Substitutions in a nanobody against the Haemophilus influenzae sulfurtransferase TusE homolog

The target is the sulfurtransferase TusE homolog from Haemophilus influenzae.

Target sequence: MLNINGIEVETDKDGYLLHSQQWNEDAARAIAQLESIELTDAHWEVIYFVRDFYQEYNTSPAIRMLVKAMAEKLGADKGNSRYLQHLFPEGPAKQATKLAGLPKPAKCL

Starting nanobody, numbered sequentially along the chain: QLQLVESGGGLVQAGGSMRLSCAASRNYVGYYNGWHRQAPGKQRELVAKIEYGSTDYADSVKGRFTISRDNTKNTVYLQMNSLKVEDTAVYYCAASSIAIGKYYWGQGTQVTVSS

In silico complex, binder last:
Amino acid sequence: MLNINGIEVETDKDGYLLHSQQWNEDAARAIAQLESIELTDAHWEVIYFVRDFYQEYNTSPAIRMLVKAMAEKLGADKGNSRYLQHLFPEGPAKQATKLAGLPKPAKCL
Amino acid sequence: QLQLVESGGGLVQAGGSMRLSCAASRNYVGYYNGWHRQAPGKQRELVAKIEYGSTDYADSVKGRFTISRDNTKNTVYLQMNSLKVEDTAVYYCAASSIAIGKYYWGQGTQVTVSS
């Protein structure tokens, strides 16, 4: 449960927002504190990239797809694993998805 | 498929106020929302934007216009105060996607400021 400007929003036990429509930049800042990430312009660029991807394709990108899509749209200097790992040390796809307020990826069998 | 629809335009006297709304057809929050305007015989110009959560304004409207966003309503607003005749234009809202590379425009709403 996150407290955003005095309003509680529903999260799962891993800190993922249950309803992506409740996301805003303050929610992202609160999640970043939990993830021990100091948000920079570079972080925001990736966060919104992942949100745009989800809002268009209805799925969060796995790391390989994120790297490929970012390389195509933002260039190879940003679309690579080293760049993303530096920004998101605990796992770029996982942390970027969480910061973007998107659902935890389900492993469907 | 994302559609933007402006509302709130019309006739207003100089010195008056007006609020424009830009409603999105679905839940969409991207990095960029903007208000642009085009006066007769002029090029379309940026009036106000939200970009990565930060607002910025054209010099001609600073202190008079305010852009804001309500994500729960999928709506972006432009509050226009102390209106001048030179603010007369068709006002368009815009949104943009980094990942998809698309720029979405509304159809525009007329704002007419009479002296």
């Amino acid at each position: 449960m996150l407290n955003i400007n005095g309003i509680e929003v529903e999260t799962d036990k891993d800190g993922y927002l249950l309803h992506s429509q409740q996301w805003n930049e303050d929610a992202a800042r609160a999640i970043a504190q939990l993830e021990s990430i100091e948000l920079t312009d570079a972080h925001w660029e990736v966060i919104y990239f992942v949100r745009d991807f989800y809002q268009e394709y209805n799925t969060s990108p796995a790391i390989r797809m994120l790297v490929k899509a970012m390389a195509e749209k933002l260039g190879a200097d940003k679309g690579n694993s080293r760049y993303l790992q530096h920004l998101f040390p605990e796992g770029p796809a996982k942390q970027a998805t969480k910061l973007a307020g998107l659902p935890k990826p389900a492993k469907c069998l | 498929q994302l559609q933007l629809v402006e509302s709130g335009g019309g006739l207003v006297q100089a010195g008056g106020s007006m609020r424009l709304s830009c409603a999105a057809s679905r839940n969409y929050v991207g990095y960029y929302n903007g208000w642009h305007r085009q006066a007769p015989g002029k090029q379309r110009e940026l009036v106000a934007k939200i970009e990565y959560g930060s607002t910025d304004y054209a010099d001609s409207v600073k202190g008079r216009f305010t852009i804001s966003r309500d994500n729960t309503k999928n709506t972006v607003y432009l509050q226009m105060n102390s209106l001048k005749v030179e603010d007369t234009a068709v006002y368009y809202c815009a949104a943009s996607s980094i990942a998809i590379g698309k720029y979405y425009w509304g159809q525009g709403t007329q704002v007419t400021v009479s002296s």

Every structure and every effect on binding described here is predicted by computation rather than measured.

1. Tyr31Phe + Gly53Lys scores far below the starting design. Binder Tyr31, in CDR1, normally rests against target Tyr48, while Gly53, in CDR2, only brushes target Glu25. A lysine near that glutamate looks attractive on paper, but the mutant has no reliable modelled placement, so the contacts cannot say whether the missing hydroxyl or the long new side chain is responsible.

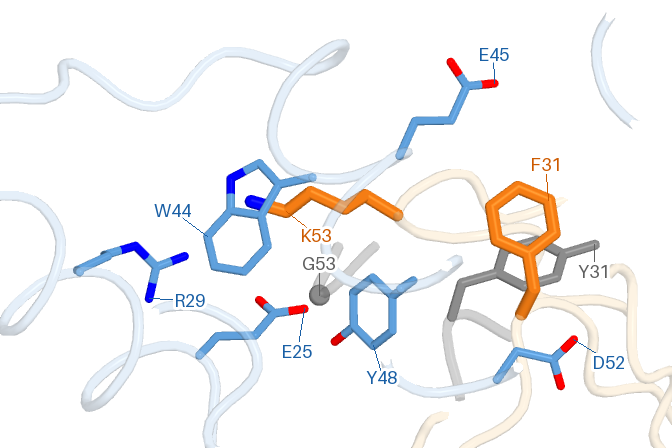
Tyr31Phe + Gly53Lys, with old side chains in gray, new ones in orange and target residues, including Glu25, Trp44 and Tyr48, in blue. These views use one predicted model apiece and draw its polar contacts as dashes; a bond that most other predictions lack is treated as absent in the text.

2. With Tyr28Ile + Lys102Glu + Tyr103Ser, predicted affinity falls sharply from the start. Binder Tyr28 originally lies against target Gln55, whereas the two CDR3 residues make no lasting target contact. The new binding geometry is uncertain. Reversing a charge and removing a ring might disturb CDR3 itself, though that is only an inference.

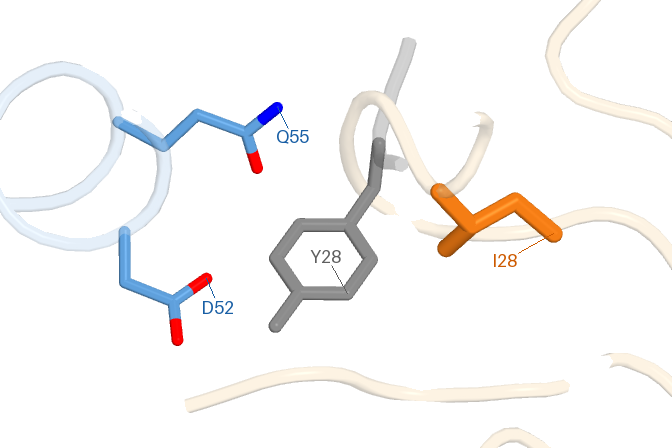
Tyr28Ile with target Asp52 and Gln55.

3. Arg26Asn + Ser97Gln + Ala99Asn makes the modelled interaction weaker. In the starting binder, Arg26 forms a salt bridge with target Glu56, Ser97 hydrogen-bonds to target Asp52, and Ala99 nestles against target Phe49, Asp52 and Phe53. No dependable complex emerges, but losing the charge and bringing a polar amide to an aromatic patch are both plausible costs.

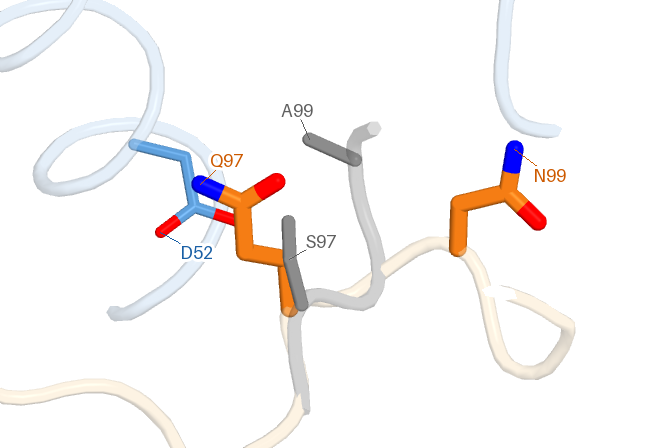
Ser97Gln + Ala99Asn with target Asp52, the old binder overlaid on the new pose.

4. Tyr28Val + Val29Ser also scores below the start. It removes the ring that meets target Gln55 and the hydrophobic side chain that meets target Trp23. CDR1 probably has less surface to bury, although the mutant's position is too uncertain to confirm this.

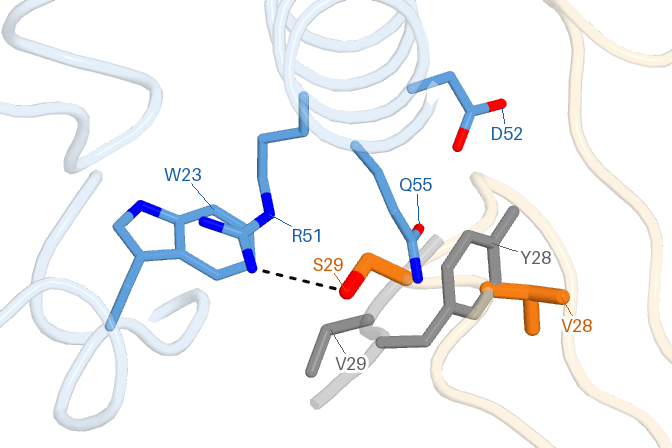
Tyr28Val + Val29Ser with target Trp23, Arg51, Asp52 and Gln55.

5. With Val29Ile + Gly53Val + Ala99Val, predicted affinity rises, and this becomes the best design so far. Binder Val99 keeps alanine's contacts, extends to target Glu56 and Tyr57, and adds a backbone hydrogen bond to target Lys73. Binder Val53 now leans on target Trp44, while Ile29 keeps a backbone bond to target Arg51 but lets go of target Trp23 and Gln55. The salt bridge from binder Arg26 disappears too. Better coverage of two aromatic patches likely outweighs these losses, though no single substitution can take the credit.

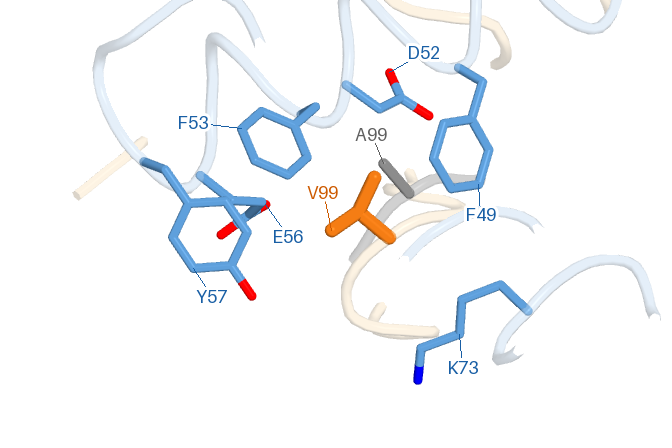
Ala99Val with target Phe49, Asp52, Phe53, Glu56, Tyr57 and Lys73.

6. Arg26Tyr scores below the best design so far. Both side chains touch target Gln55 and hydrogen-bond to it, arginine to its backbone. Farther away, binder Ser97 and Tyr104 lose their hydrogen bonds to target Glu56, which suggests that CDR3 pays for this CDR1 substitution.

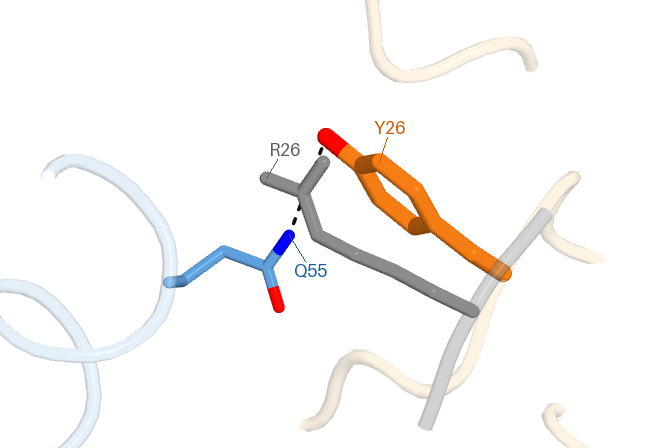
Arg26Tyr with target Gln55.

7. The modelled interaction gets much weaker with Tyr52Met + Val53Met + Ser97His. Beforehand, binder Tyr52 covers target Glu45 and Tyr48, Val53 meets target Trp44, and Ser97 hydrogen-bonds to target Glu56. Flexible methionines may replace those rigid shapes poorly, and histidine may crowd the serine's site, but there is no trustworthy pose to check.

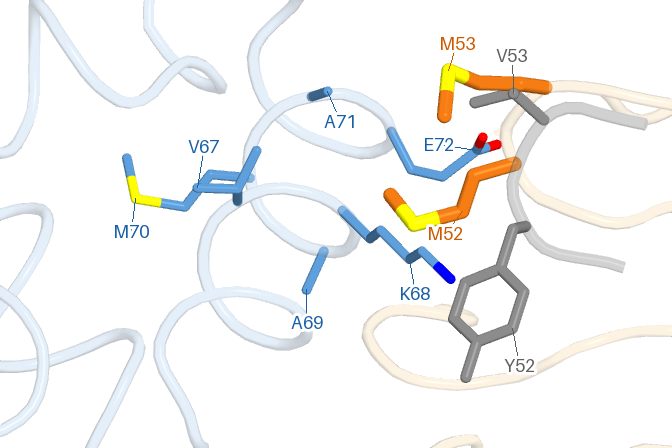
Tyr52Met + Val53Met with target Val67 through Glu72, the old binder overlaid on the new pose.

8. Tyr28Ile alone leaves predicted affinity about level and is not kept. Isoleucine only grazes target Gln55, but binder Asn27 picks up hydrogen bonds to target Arg51 and Gln55, perhaps offsetting losses here and elsewhere. The ring seems dispensable, which points toward the CDR3 substitutions in mutant 2, although the background differs.

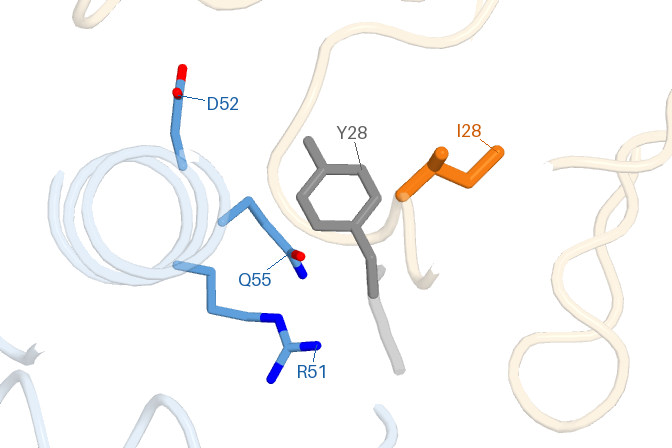
Tyr28Ile with target Arg51, Asp52 and Gln55.

9. Ser96Tyr scores slightly above the best design so far and is carried forward. Neither residue at this CDR3 position does more than skim target Asp52, so direct contact does not explain the gain. It may be indirect: binder Tyr52 regains target Trp44 and framework Arg69 settles against target Tyr48, although binder Val99 loses its backbone bond to target Lys73.

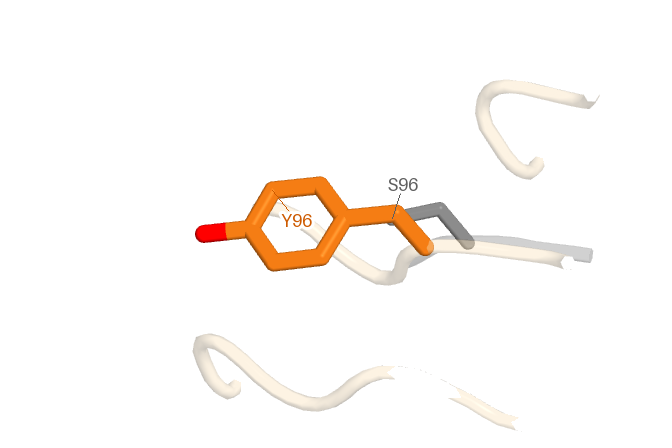
Ser96Tyr, with no target residue near enough to be drawn.

10. Tyr28Ile + Asn33Gln makes little difference to the modelled interaction and is dropped. Binder position 28 stays at the fringe of target Gln55, and position 33 has no persistent target contact either way. Binder Ile29 and Val53 gain contact with target Tyr48 as framework Arg69 loses it, apparently an even trade.

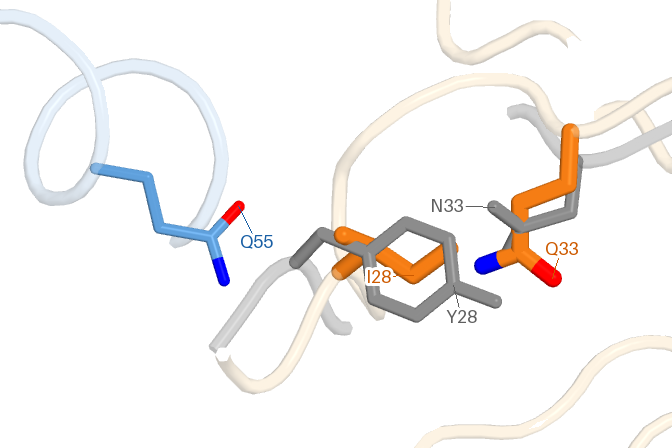
Tyr28Ile + Asn33Gln with target Gln55.

11. Predicted affinity rises with Gly30Ser + Ile100Thr, and both are kept. Where glycine hardly reaches the target, binder Ser30 sits against target Tyr48, and the backbones of binder Ser30 and Tyr31 both hydrogen-bond to target Asp52. Binder Ile98 gives up its own backbone bond to that residue. Binder Thr100 touches target Glu56 as isoleucine does, with a more polar side chain that may suit an acidic neighbour. Closer seating of CDR1 is a plausible explanation, but the two substitutions are not tested separately.

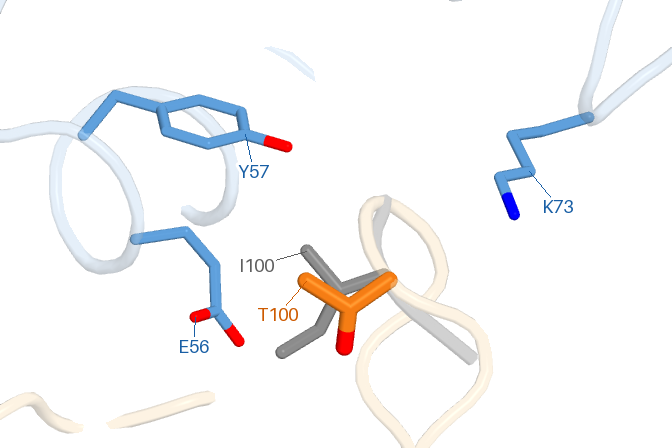
Ile100Thr with target Glu56, Tyr57 and Lys73.

12. Ser97Phe + Ile98Lys weakens the modelled interaction. Binder Phe97 spreads over target Asp52, Gln55 and Glu56 but cannot make serine's hydrogen bond to the last of these. Binder Lys98 keeps isoleucine's contacts with target Phe49, Lys73 and Leu74, placing a positive charge beside hydrophobic residues and another lysine. Either change could be costly, as could binder Ser30 losing target Tyr48, and the return of binder Arg26's salt bridge does not compensate.

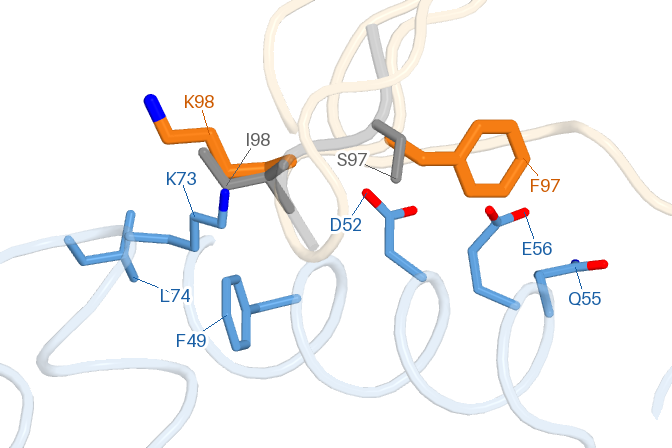
Ser97Phe + Ile98Lys with target Phe49, Asp52, Glu56, Lys73 and Leu74.

13. Ser30Arg scores far below the best design so far. The backbone bond to target Asp52 survives, but the close fit against target Tyr48 does not. Binder Tyr28 also loses its backbone bond to target Gln55, and binder Ile29 comes away from target Glu56. Arginine is probably too large here, and nearby target Arg51 may repel it.

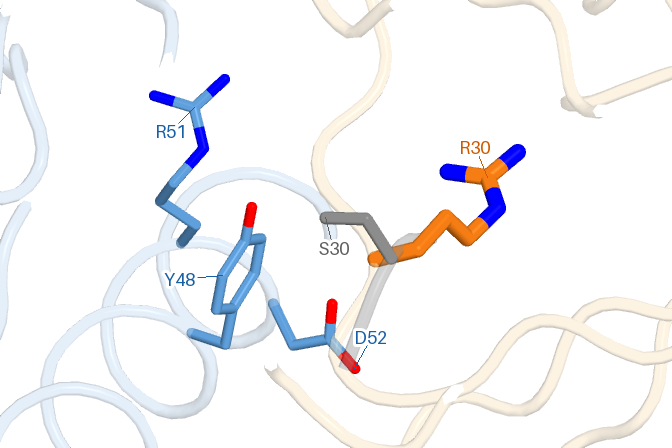
Ser30Arg with target Tyr48, Arg51 and Asp52.

14. With Ile29Val + Ser30Ala, predicted affinity is essentially unchanged, and neither is retained. Binder position 29 moves from target Asp52 and Glu56 to target Tyr48 and Arg51, adding a backbone bond to target Gln55. Binder Ala30 scarcely reaches target Tyr48, and binder Tyr31 loses its hydrogen bonds, but binder Asn27 gains one to target Gln21. With compact residues, CDR1 seems able to find a comparable arrangement.

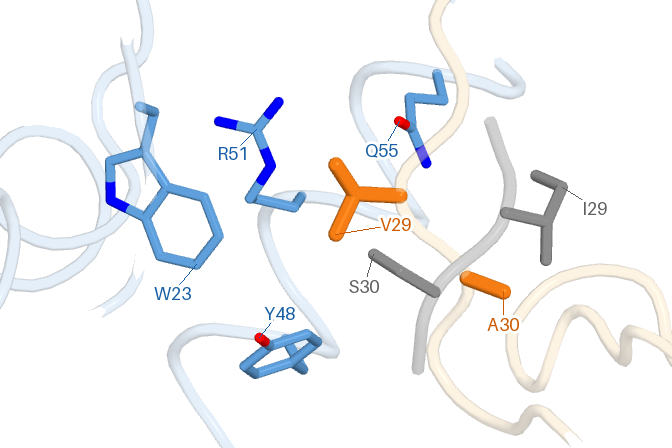
Ile29Val + Ser30Ala with target Trp23, Tyr48, Arg51 and Gln55, the old binder overlaid on the new pose.

15. Tyr31Phe + Val53Trp makes the modelled interaction far weaker. Binder Tyr31 lies across target Glu45, Tyr48 and Phe49 and hydrogen-bonds to the glutamate, whereas phenylalanine retains only target Tyr48. Binder Trp53 still meets target Trp44, gaining no new partner for its bulk. The lost hydroxyl is a reasonable suspect, but as in mutant 1, position 53 grows at the same time.

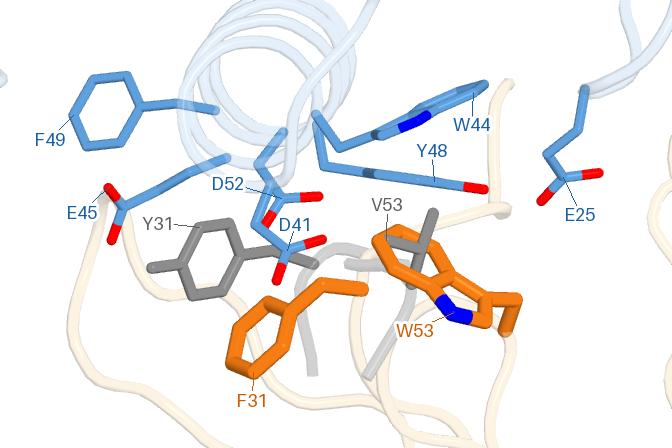
Tyr31Phe + Val53Trp with target Trp44, Glu45, Tyr48, Phe49 and Asp52.

16. Predicted affinity falls steeply with Ile29Arg + Val53Leu. Before the change, binder Ile29 touches target Asp52 and Glu56, and binder Val53 touches target Trp44. Arginine might seem a match for those acids, yet the mutant cannot be placed with confidence. Both substitutions remove beta-branched side chains, which may help hold the loops in shape.

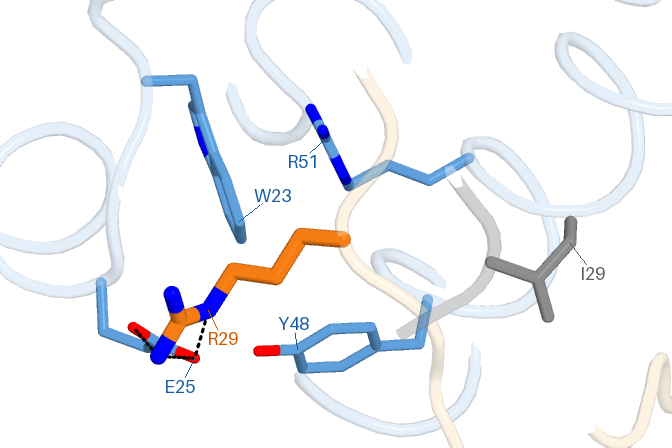
Ile29Arg with target Trp23, Glu25, Tyr48 and Arg51, the old binder overlaid on the new pose.

17. Tyr52Phe scores far below the best design so far. The ring still covers target Trp44, Glu45 and Tyr48, but contact with target Asp41 is gone. CDR1 shifts as well, with binder Ile29 leaving target Glu56 and binder Ser30 leaving target Tyr48. Only a hydroxyl is removed, so it appears to help position the binder, although no hydrogen bond from it to the target is modelled.

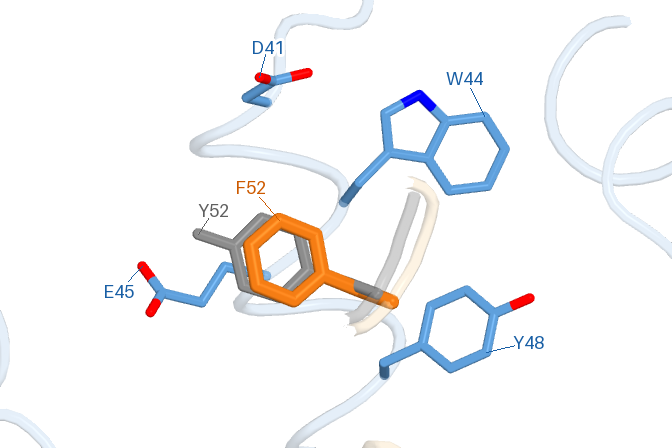
Tyr52Phe with target Asp41, Trp44, Glu45 and Tyr48.

18. With Ile98Tyr + Thr100Tyr, the modelled interaction gets much weaker. Binder Ile98 normally fits against target Phe49, Lys73 and Leu74, and binder Thr100 against target Glu56. Two large rings may overfill this area, but the mutant yields no convincing pose to show it.

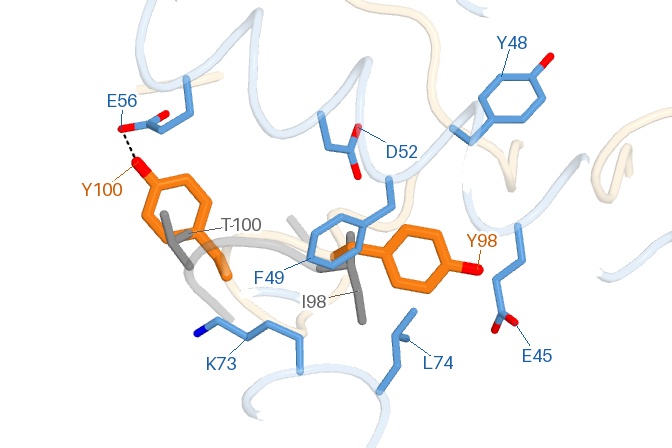
Ile98Tyr + Thr100Tyr with target Phe49, Glu56, Lys73 and Leu74.

The best design overall is mutant 11, which carries Val29Ile + Gly30Ser + Gly53Val + Ser96Tyr + Ala99Val + Ile100Thr. It scores far above the start, and its interface is predicted with confidence.

Final sequence: QLQLVESGGGLVQAGGSMRLSCAASRNYISYYNGWHRQAPGKQRELVAKIEYVSTDYADSVKGRFTISRDNTKNTVYLQMNSLKVEDTAVYYCAAYSIVTGKYYWGQGTQVTVSS

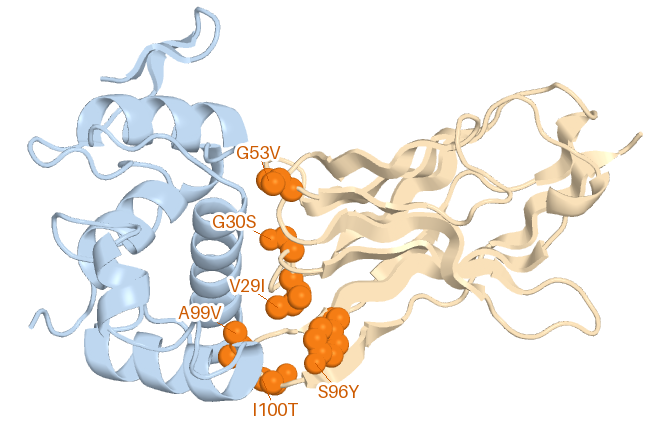
The whole final complex, with the target pale blue, the binder pale orange and side chains that differ from the start as orange spheres.

The predictions favor a binder that covers the target's helical aromatic residues while offering hydrogen bonds to the acids between them. Tyrosine suits binder position 52, over target Asp41, Trp44, Glu45 and Tyr48, and position 31, bonded to target Glu45. The evidence for the hydroxyl is direct only at 52. The framework contributes too: binder Arg69 pairs with target Glu25, and it and binder Asn71 hydrogen-bond to target Tyr48, though neither is varied.

Around these, the predictions favor compact hydrophobic side chains: binder Val53 on target Trp44, binder Ile98 on target Phe49 and Leu74, binder Val99 on target Phe49, Phe53 and Tyr57, and isoleucine or valine at binder position 29. Binder position 30 does best small, with the CDR1 backbone close to target Asp52, and the small polar Ser97 and Thr100 of CDR3 suit target Glu56. Binder position 28 tolerates either tyrosine or isoleucine.

The clearest things to avoid in the binder are arginine at 30, phenylalanine at 52 and, less severely, tyrosine at 26. Residues larger than valine at 53, larger residues at 97, and lysine or tyrosine at 98 also accompany lower predicted affinity, but are only tested alongside other substitutions.